# Side-chain swaps in a helical minibinder against archaeal ribosomal protein uS3

A phenylalanine at the end of a strand, lying against both helices of the starting binder, is the landmark of this site. The target is the archaeal small ribosomal subunit protein uS3, and the binder has 64 residues. Nothing here is measured: structures and outcomes alike are computed predictions.

Target sequence: MVLIKRYFIKKAMVQTQIDEYLAKRFYRAGYAGVQIIQFPLGTRVIIYAERPAMIIGRRGETIRQLAAIFEHEFGLSNPQITVRRVENPDLNARVVASRIAVLLERGAYYRRVANVMARRVLNAGAIGVQIVISGKLRTERARYEKVRRGKVYTTGHQVEYMVDRAVMHVTLKPGVLGIEVMIVKPAKPSDYVRIKQPEEVKEFIEQVRSELEKARAAEAAAAVAQQGEVVGEAPNTPLEEQGQKQG

Starting binder: NSEIEEAVELFEEYEELAQKRLRRIARQMKRASGRNRRRLRRLYRREADVFEELAIDLENLLSQ

A model of the two together, with the target as the first chain:
């Protein structure tokens, strides 16, 4: 997921800070990610989680607290938060890592946890999965447990597969454990019989084109109204390119 | 996938114009009062909601 996800890399350092905050605080809710959209009158924050209710809280208490934190501590202007459910939580590396962390905190045996989660990820449709749990597991010595199932690509391949990777740390009594989850999913439907992604992409493109045409018409109408305001009525002004020099 | 790349490029163009339109509506709201300000606020919210839903749809497409 290199070239396609670059659209989101333009998001500022603030989005990374908010993502780190949410991941640490809400991993028990299955926090999967955040999308921040800045608008002129406010900021919309879209939080993705396995269990949205845990982020919303009783009567919205938690989500209101979050809005205050985003505004006061992270500097977001007039934040409005929406929480959405993750569609495929077993195919989300961060959600799987968070689930492993919760089970380890409850005392589950790390080898069993890793094997069970790896099998669940494959059963959900992943091409491959790798789970690494490292640290002082039950002794003073640093150790690790690695579970690898299916096809796991580490380097050198073209972006024909989507690799979702997450690293998480959890504090237990003997010390800090590291959890790394890597899930390989198909990026292209060419070899998949059941995927309808091309139709969904075409529908999305048509929707965006429709909205783009509306936006262009609105800009053209605004330009004509501005000229009419200055001169009274614009005579035969061509409806061509917008004057982009004055934003 | 060339279709996904097209979707991203098209959405980026839409984003630029949509944000410009929203800035214009926000400026108009600052100068407006009463019923006209409420009308502009509803228009702003509607257009922002459309943008948000398309941004969410794109994220879902990129996650698959």
């Amino acid at each position: 997921m290199v070239l396609i996800k670059r659209y989101f890399i333009k998001k500022a350092m603030v989005q990374t800070q908010i993502d780190e905050y949410l991941a640490k605080r809400f991993y028990r809710a299955g926090y999967a990610g955040v999308q921040i959209i800045q608008f002129p009158l406010g900021t919309r924050v879209i939080i993705y989680a396995e269990r949205p209710a845990m982020i919303i809280g009783r009567r919205g208490e938690t989500i209101r607290q979050l809005a205050a934190i985003f505004e006061h501590e992270f500097g977001l202007s007039n934040p409005q938060i929406t929480v959405r459910r993750v569609e495929n939580p077993d195919l989300n590396a961060r959600v799987v890592a968070s689930r492993i962390a919760v089970l380890l905190e409850r005392g589950a045996y790390y080898r069993r946890v890793a094997n069970v989660m790896a099998r669940r990820v494959l059963n959900a449709g992943a091409i491959g999965v790798q789970i690494v749990i490292s640290g002082k597991l039950r002794t003073e010595r640093a150790r690790y447990e690695k579970v690898r199932r299916g096809k796991v690509y580490t380097t050198g391949h073209q972006v024909e597969y989507m690799v979702d990777r997450a690293v998480m740390h959890v504090t237990l009594k003997p010390g800090v454990l590291g959890i790394e989850v890597m899930i390989v999913k198909p990026a292209k439907p060419s070899d998949y019989v059941r995927i309808k992604q091309p139709e969904e992409v075409k529908e999305f493109i048509e929707q965006v084109r429709s909205e783009l045409e509306k936006a262009r018409a609105a800009e053209a109408a605004a330009a004509v109204a501005q000229q009419g305001e200055v001169v009274g009525e614009a005579p035969n002004t061509p409806l061509e390119e917008q004057g982009q020099k004055q934003g | 996938n060339s279709e996904i790349e097209e979707a991203v490029e098209l959405f980026e163009e839409y984003e630029e114009l949509a944000q410009k339109r929203l800035r214009r509506i926000a400026r108009q709201m600052k100068r407006a009062s009463g019923r006209n300000r409420r009308r502009l606020r509803r228009l702003y919210r509607r257009e922002a909601d459309v943008f948000e839903e398309l941004a969410i749809d794109l994220e879902n497409l990129l996650s698959q």

That phenylalanine is target F39, flanked by I37, P40 and L41. The binder also lies along a target helix running from P198 to A222. Each mutant is compared with the parent sequence, meaning the best design so far.

## Mutant 1: E6S/R21W

Carrying E6S/R21W, the design is predicted to bind far more weakly than the parent sequence. Binder E6 normally forms a salt bridge with target R209, and binder R21 rests on target A218. The mutant cannot be placed reliably, so neither swap can be singled out.

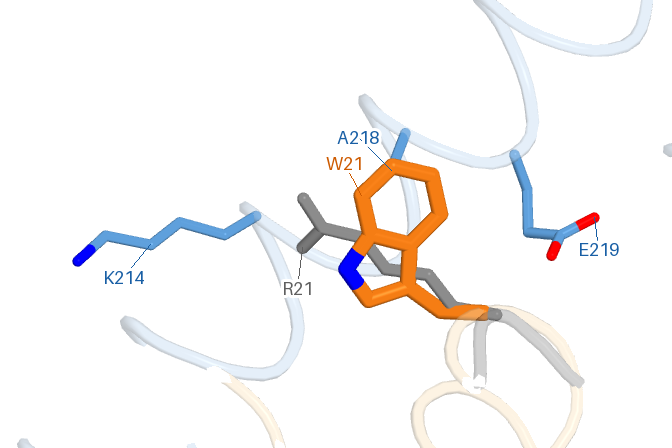
R21W overlaid on the parent's pose near target K214, A218 and E219, with the old side chain gray, the new one orange and target residues blue. Each close-up shows one of several predicted models, with close polar atoms joined by dashes; the text goes by what most predictions agree on, which may be fewer bonds.

## Mutant 2: A26R

The A26R variant seems, in the model, to bind less strongly than the parent. Alanine sits against target L41, whereas arginine only grazes it. The binder shifts, and its Q19 loses a hydrogen bond to the target Q38 backbone. A long, charged side chain probably suits this hydrophobic spot poorly.

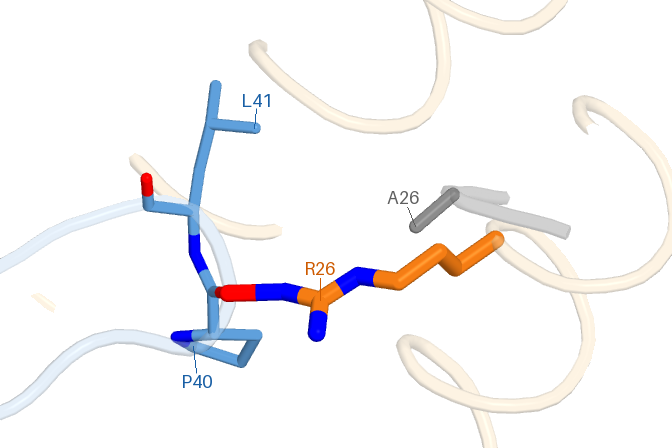
A26R beside target P40 and L41.

## Mutant 3: E12Q/E52F

Introduced into the parent sequence, E12Q/E52F produces no net change in predicted binding. Binder position 12 is peripheral. At 52, phenylalanine gives up the salt bridge to target R44 but lies against target I37, F39, R44 and I46, so nonpolar contact may make up for the lost charge pair.

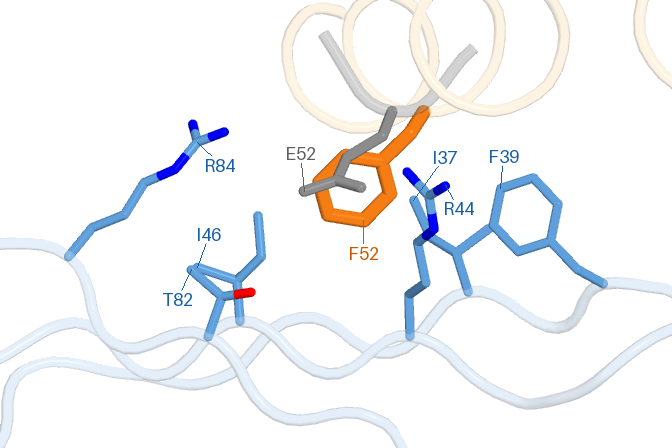
E52F among target I37, F39, R44 and I46.

## Mutant 4: M29E

For M29E, the computed verdict is neutral. Methionine leans on target L41 and glutamate hardly reaches it, which suggests that this particular contact is dispensable.

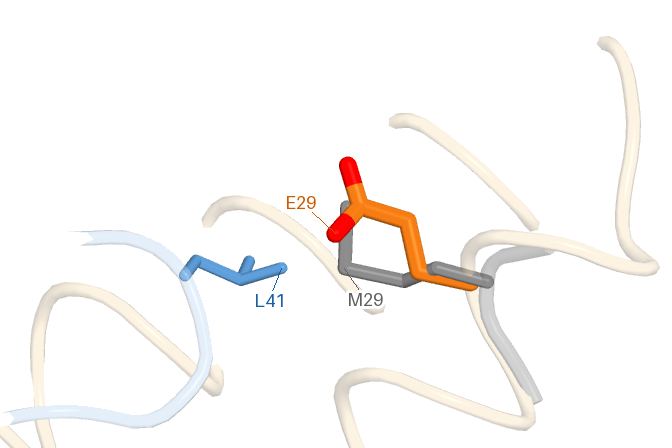
M29E beside target L41.

## Mutant 5: F11L/L61W

The modelled grip of F11L/L61W neither tightens nor loosens. Binder position 11 leaves target Y7, while the new tryptophan keeps target E200 and V201 but loses F204. Binder Y14 picks up target A215, perhaps offsetting some of that.

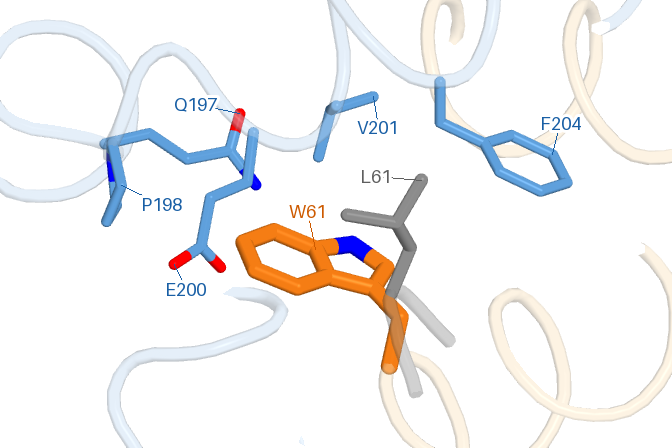
L61W near target E200, V201 and F204.

## Mutant 6: N60R

With N60R, the design is predicted to be a stronger binder than the parent. Both side chains only brush target E87, and the shifted binder loses some contacts elsewhere. A positive charge may suit this acidic neighbor, but the contacts do not explain the gain. N60R is carried forward into the parent sequence.

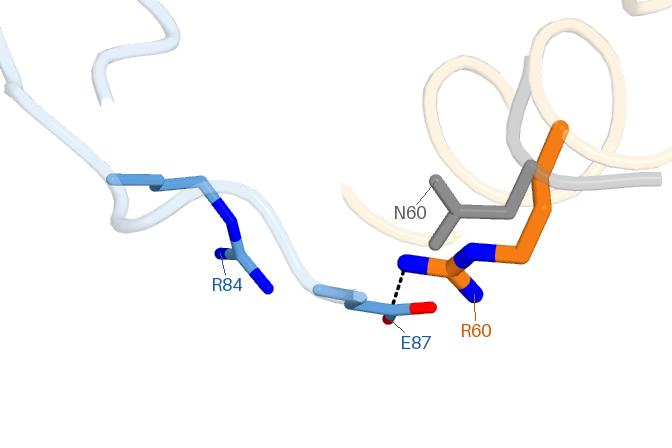
N60R near target R84 and E87.

## Mutant 7: A26T/I56V

A26T/I56V appears in the prediction to bind about as strongly as the new parent. Threonine keeps the contact with target L41 that arginine largely lost, consistent with a preference for compact residues there. Binder position 56 trades target I46 for R84.

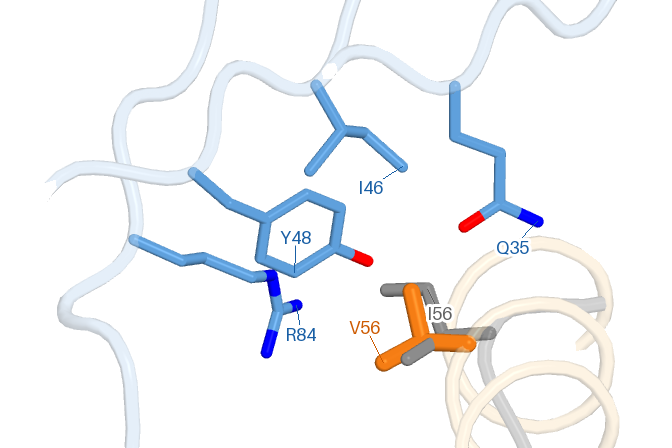
I56V near target Q35, I46, Y48 and R84.

## Mutant 8: E12Q

On its own, E12Q leaves predicted binding essentially unchanged. Glutamate and glutamine both just skim target Y7, so the charge here probably matters little.

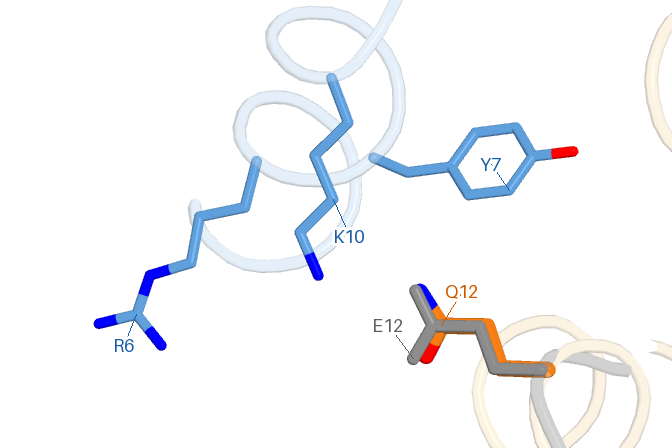
E12Q near target R6, Y7 and K10.

## Mutant 9: Q19W/V50H

Looking at Q19W/V50H, the predicted verdict is strongly unfavorable. Tryptophan spreads over target Q38, F39 and P40 but drops glutamine's hydrogen bond to the Q38 backbone. Histidine keeps valine's contact with target E211 and adds a hydrogen bond to it. The lost backbone bond may outweigh these additions, though either swap could be responsible.

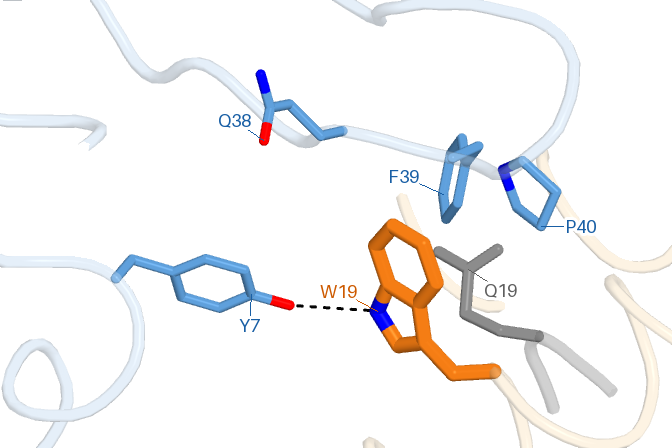
Q19W beside target Q38, F39 and P40.

## Mutant 10: Q19S/R31M

The computed grip of Q19S/R31M loosens sharply. Serine touches target P40 but seems too short to bond with the Q38 backbone. The binder shifts, and its R23, A26 and M29 come off the target's P40–L41 loop. Binder position 31 makes no lasting contact either way, so Q19S is the likelier cause, although it is not tested alone.

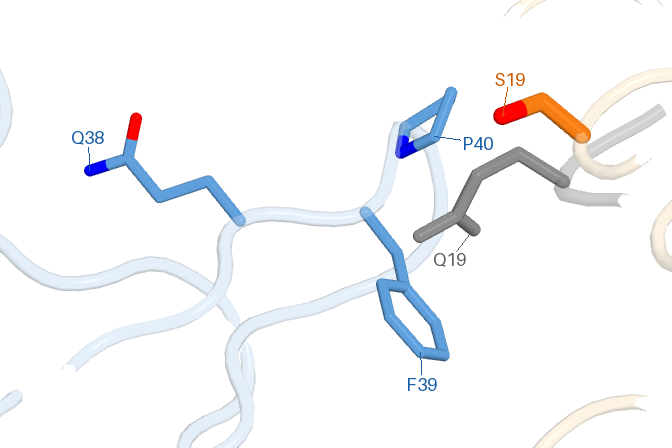
Q19S beside target Q38, F39 and P40.

## Mutant 11: A48G/R60H

Carrying A48G/R60H, the binder is expected to be weaker than the parent. Glycine removes the methyl group resting on target F39 and may make the helix less stable. Histidine, only marginally near target E200, replaces the arginine that helped earlier. Both swaps could contribute.

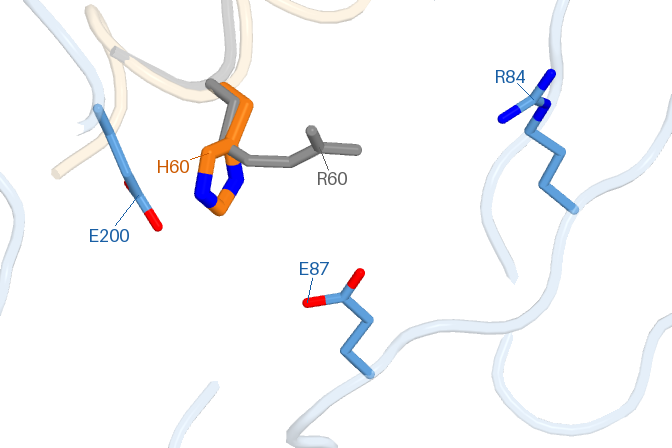
R60H near target R84, E87 and E200.

## Mutant 12: V8L/Y44A

It seems from the model that V8L/Y44A binds far less strongly, and no dependable placement emerges. In the parent, binder V8 touches target L3 and Y7, while binder Y44 covers target P40 and L41 and hydrogen-bonds to the L41 backbone. Alanine has neither the ring nor the hydroxyl, a plausible cause that cannot be separated from V8L.

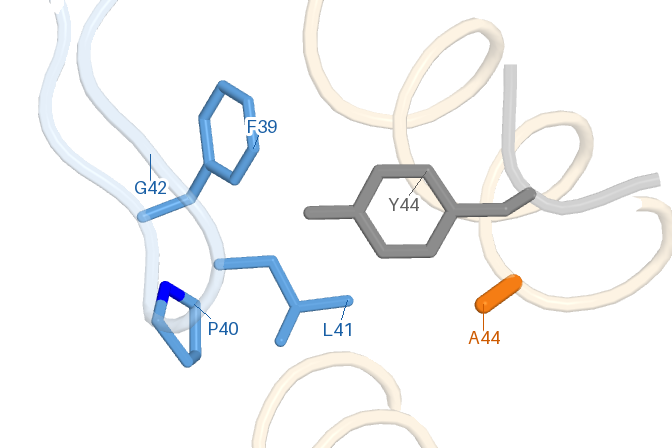
Y44A beside target F39, P40, L41 and G42.

## Mutant 13: E3F/A7S

Added to the parent sequence, E3F/A7S brings no net change in computed binding. Binder position 3 moves from target K202 to V201, while serine keeps target F204 but loses I205. The swaps may each be harmless, or they may cancel.

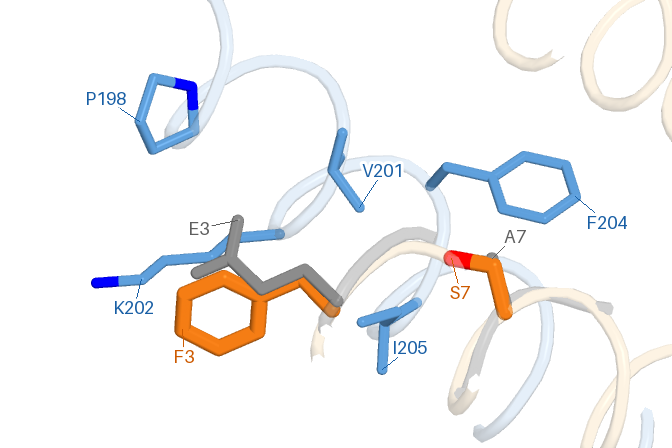
E3F/A7S near target V201, K202, F204 and I205.

## Mutant 14: I4M/E52D

The modelled verdict on I4M/E52D is very unfavorable. Methionine keeps target V201 but loses target I4. Aspartate retains the salt bridge to target R44 yet leaves I37 and I46, and the binder shifts. Since phenylalanine was tolerated at 52, reaching those isoleucines may matter more than charge, though I4M could share the blame.

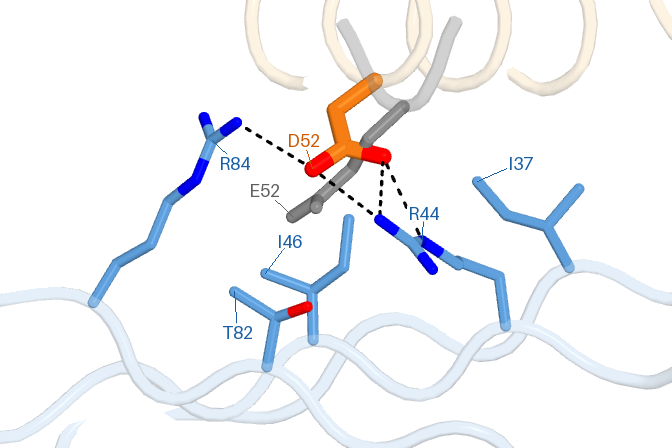
E52D among target I37, R44 and I46.

## Mutant 15: L22M

With L22M, the predicted grip loosens. Methionine meets target F39 and P40 just as leucine does, but binder M29 leaves target L41 and binder D49 loses its salt bridge to target R44. Branched leucine may seat this region better than a flexible chain.

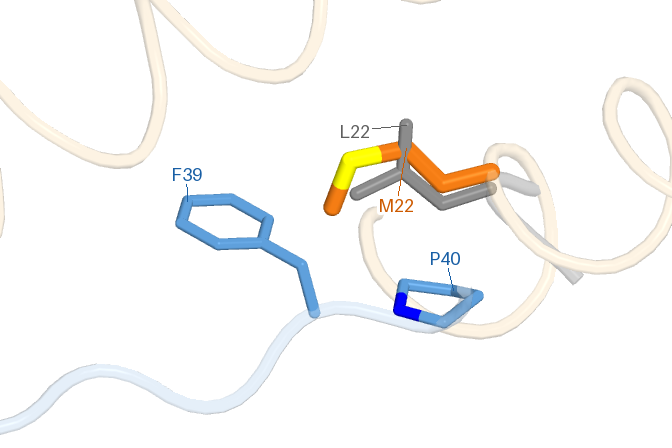
L22M beside target F39 and P40.

## Mutant 16: L22P/I56V

Carrying L22P/I56V, the design is predicted to be a much weaker binder, with no trustworthy bound arrangement. Binder I56 touches target I46 in the parent, but valine was tolerated there in mutant 7. Suspicion therefore falls on proline, which probably distorts the binder's first helix where it meets target F39 and P40.

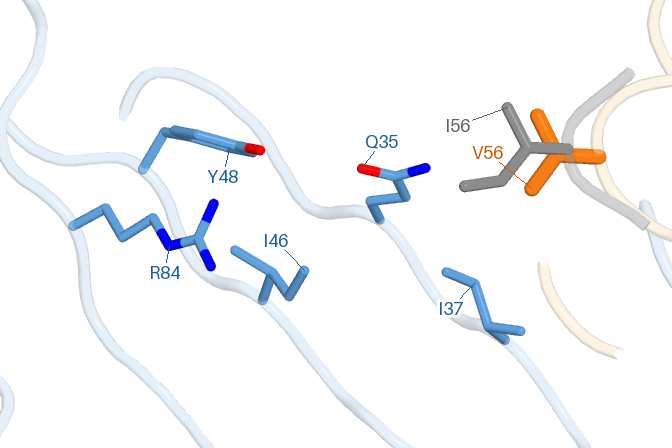
I56V near target I37, I46 and R84.

## Mutant 17: E3L/L58G

E3L/L58G seems, by prediction, to bind more strongly than the parent. Where glutamate touched only target K202, leucine nestles among target P198, V201, K202 and I205. Glycine gives up target Y7 and most of its hold on F204, which binder L62 now contacts. Filling the largely hydrophobic patch at position 3 is the likelier benefit, but neither swap is isolated. Both are carried forward.

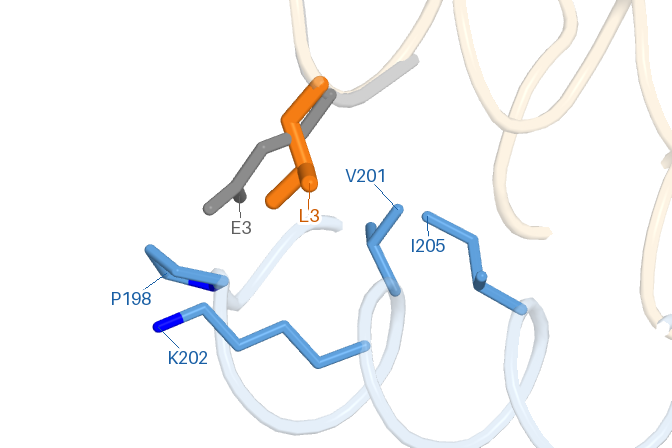
E3L among target P198, V201, K202 and I205.

## Mutant 18: Y14Q/R46P

Introduced into the new parent, Y14Q/R46P produces a large loss in predicted binding and leaves the binder's position unresolved. Glutamine removes a ring that lay across target V208, E211 and L212. Binder R46 has no consistent target contact, but proline could disrupt the second helix. Either might be enough.

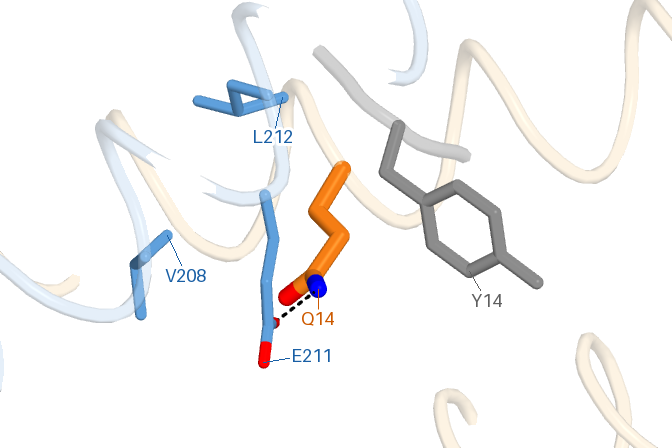
Y14Q near target V208, E211 and L212.

## What the target wants

The best design is mutant 17, which carries E3L/L58G/N60R relative to the start. It is predicted to bind far better than the starting binder, with a confidently modelled interface.

Final binder: NSLIEEAVELFEEYEELAQKRLRRIARQMKRASGRNRRRLRRLYRREADVFEELAIDGERLLSQ

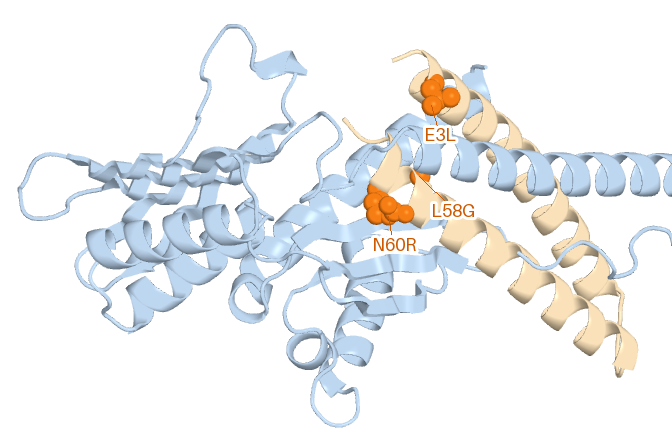
The final complex, with the target pale blue, the binder pale orange and the side chains that differ from the start as orange spheres.

Around target F39 and the adjoining loop, the predictions favor keeping leucine at binder position 22 and a compact residue at 26. Paired swaps also suggest keeping binder Q19 and Y44 for their hydrogen bonds to the target backbone, alanine at 48, and a side chain at 52 long enough to reach target I37 and I46.

Along the target helix, they favor arginine at binder position 60, which forms a salt bridge with target E200 in the final model. With less certainty, they favor leucine at 3, accompanied by glycine at 58, and the original binder E6, Y14 and R21.

Binder positions 12 and 29 tolerate the swaps tried. The predictions argue against mutants that put proline inside a helix, place a long charged residue at 26, or exchange a hydrogen bond to the target backbone for extra bulk.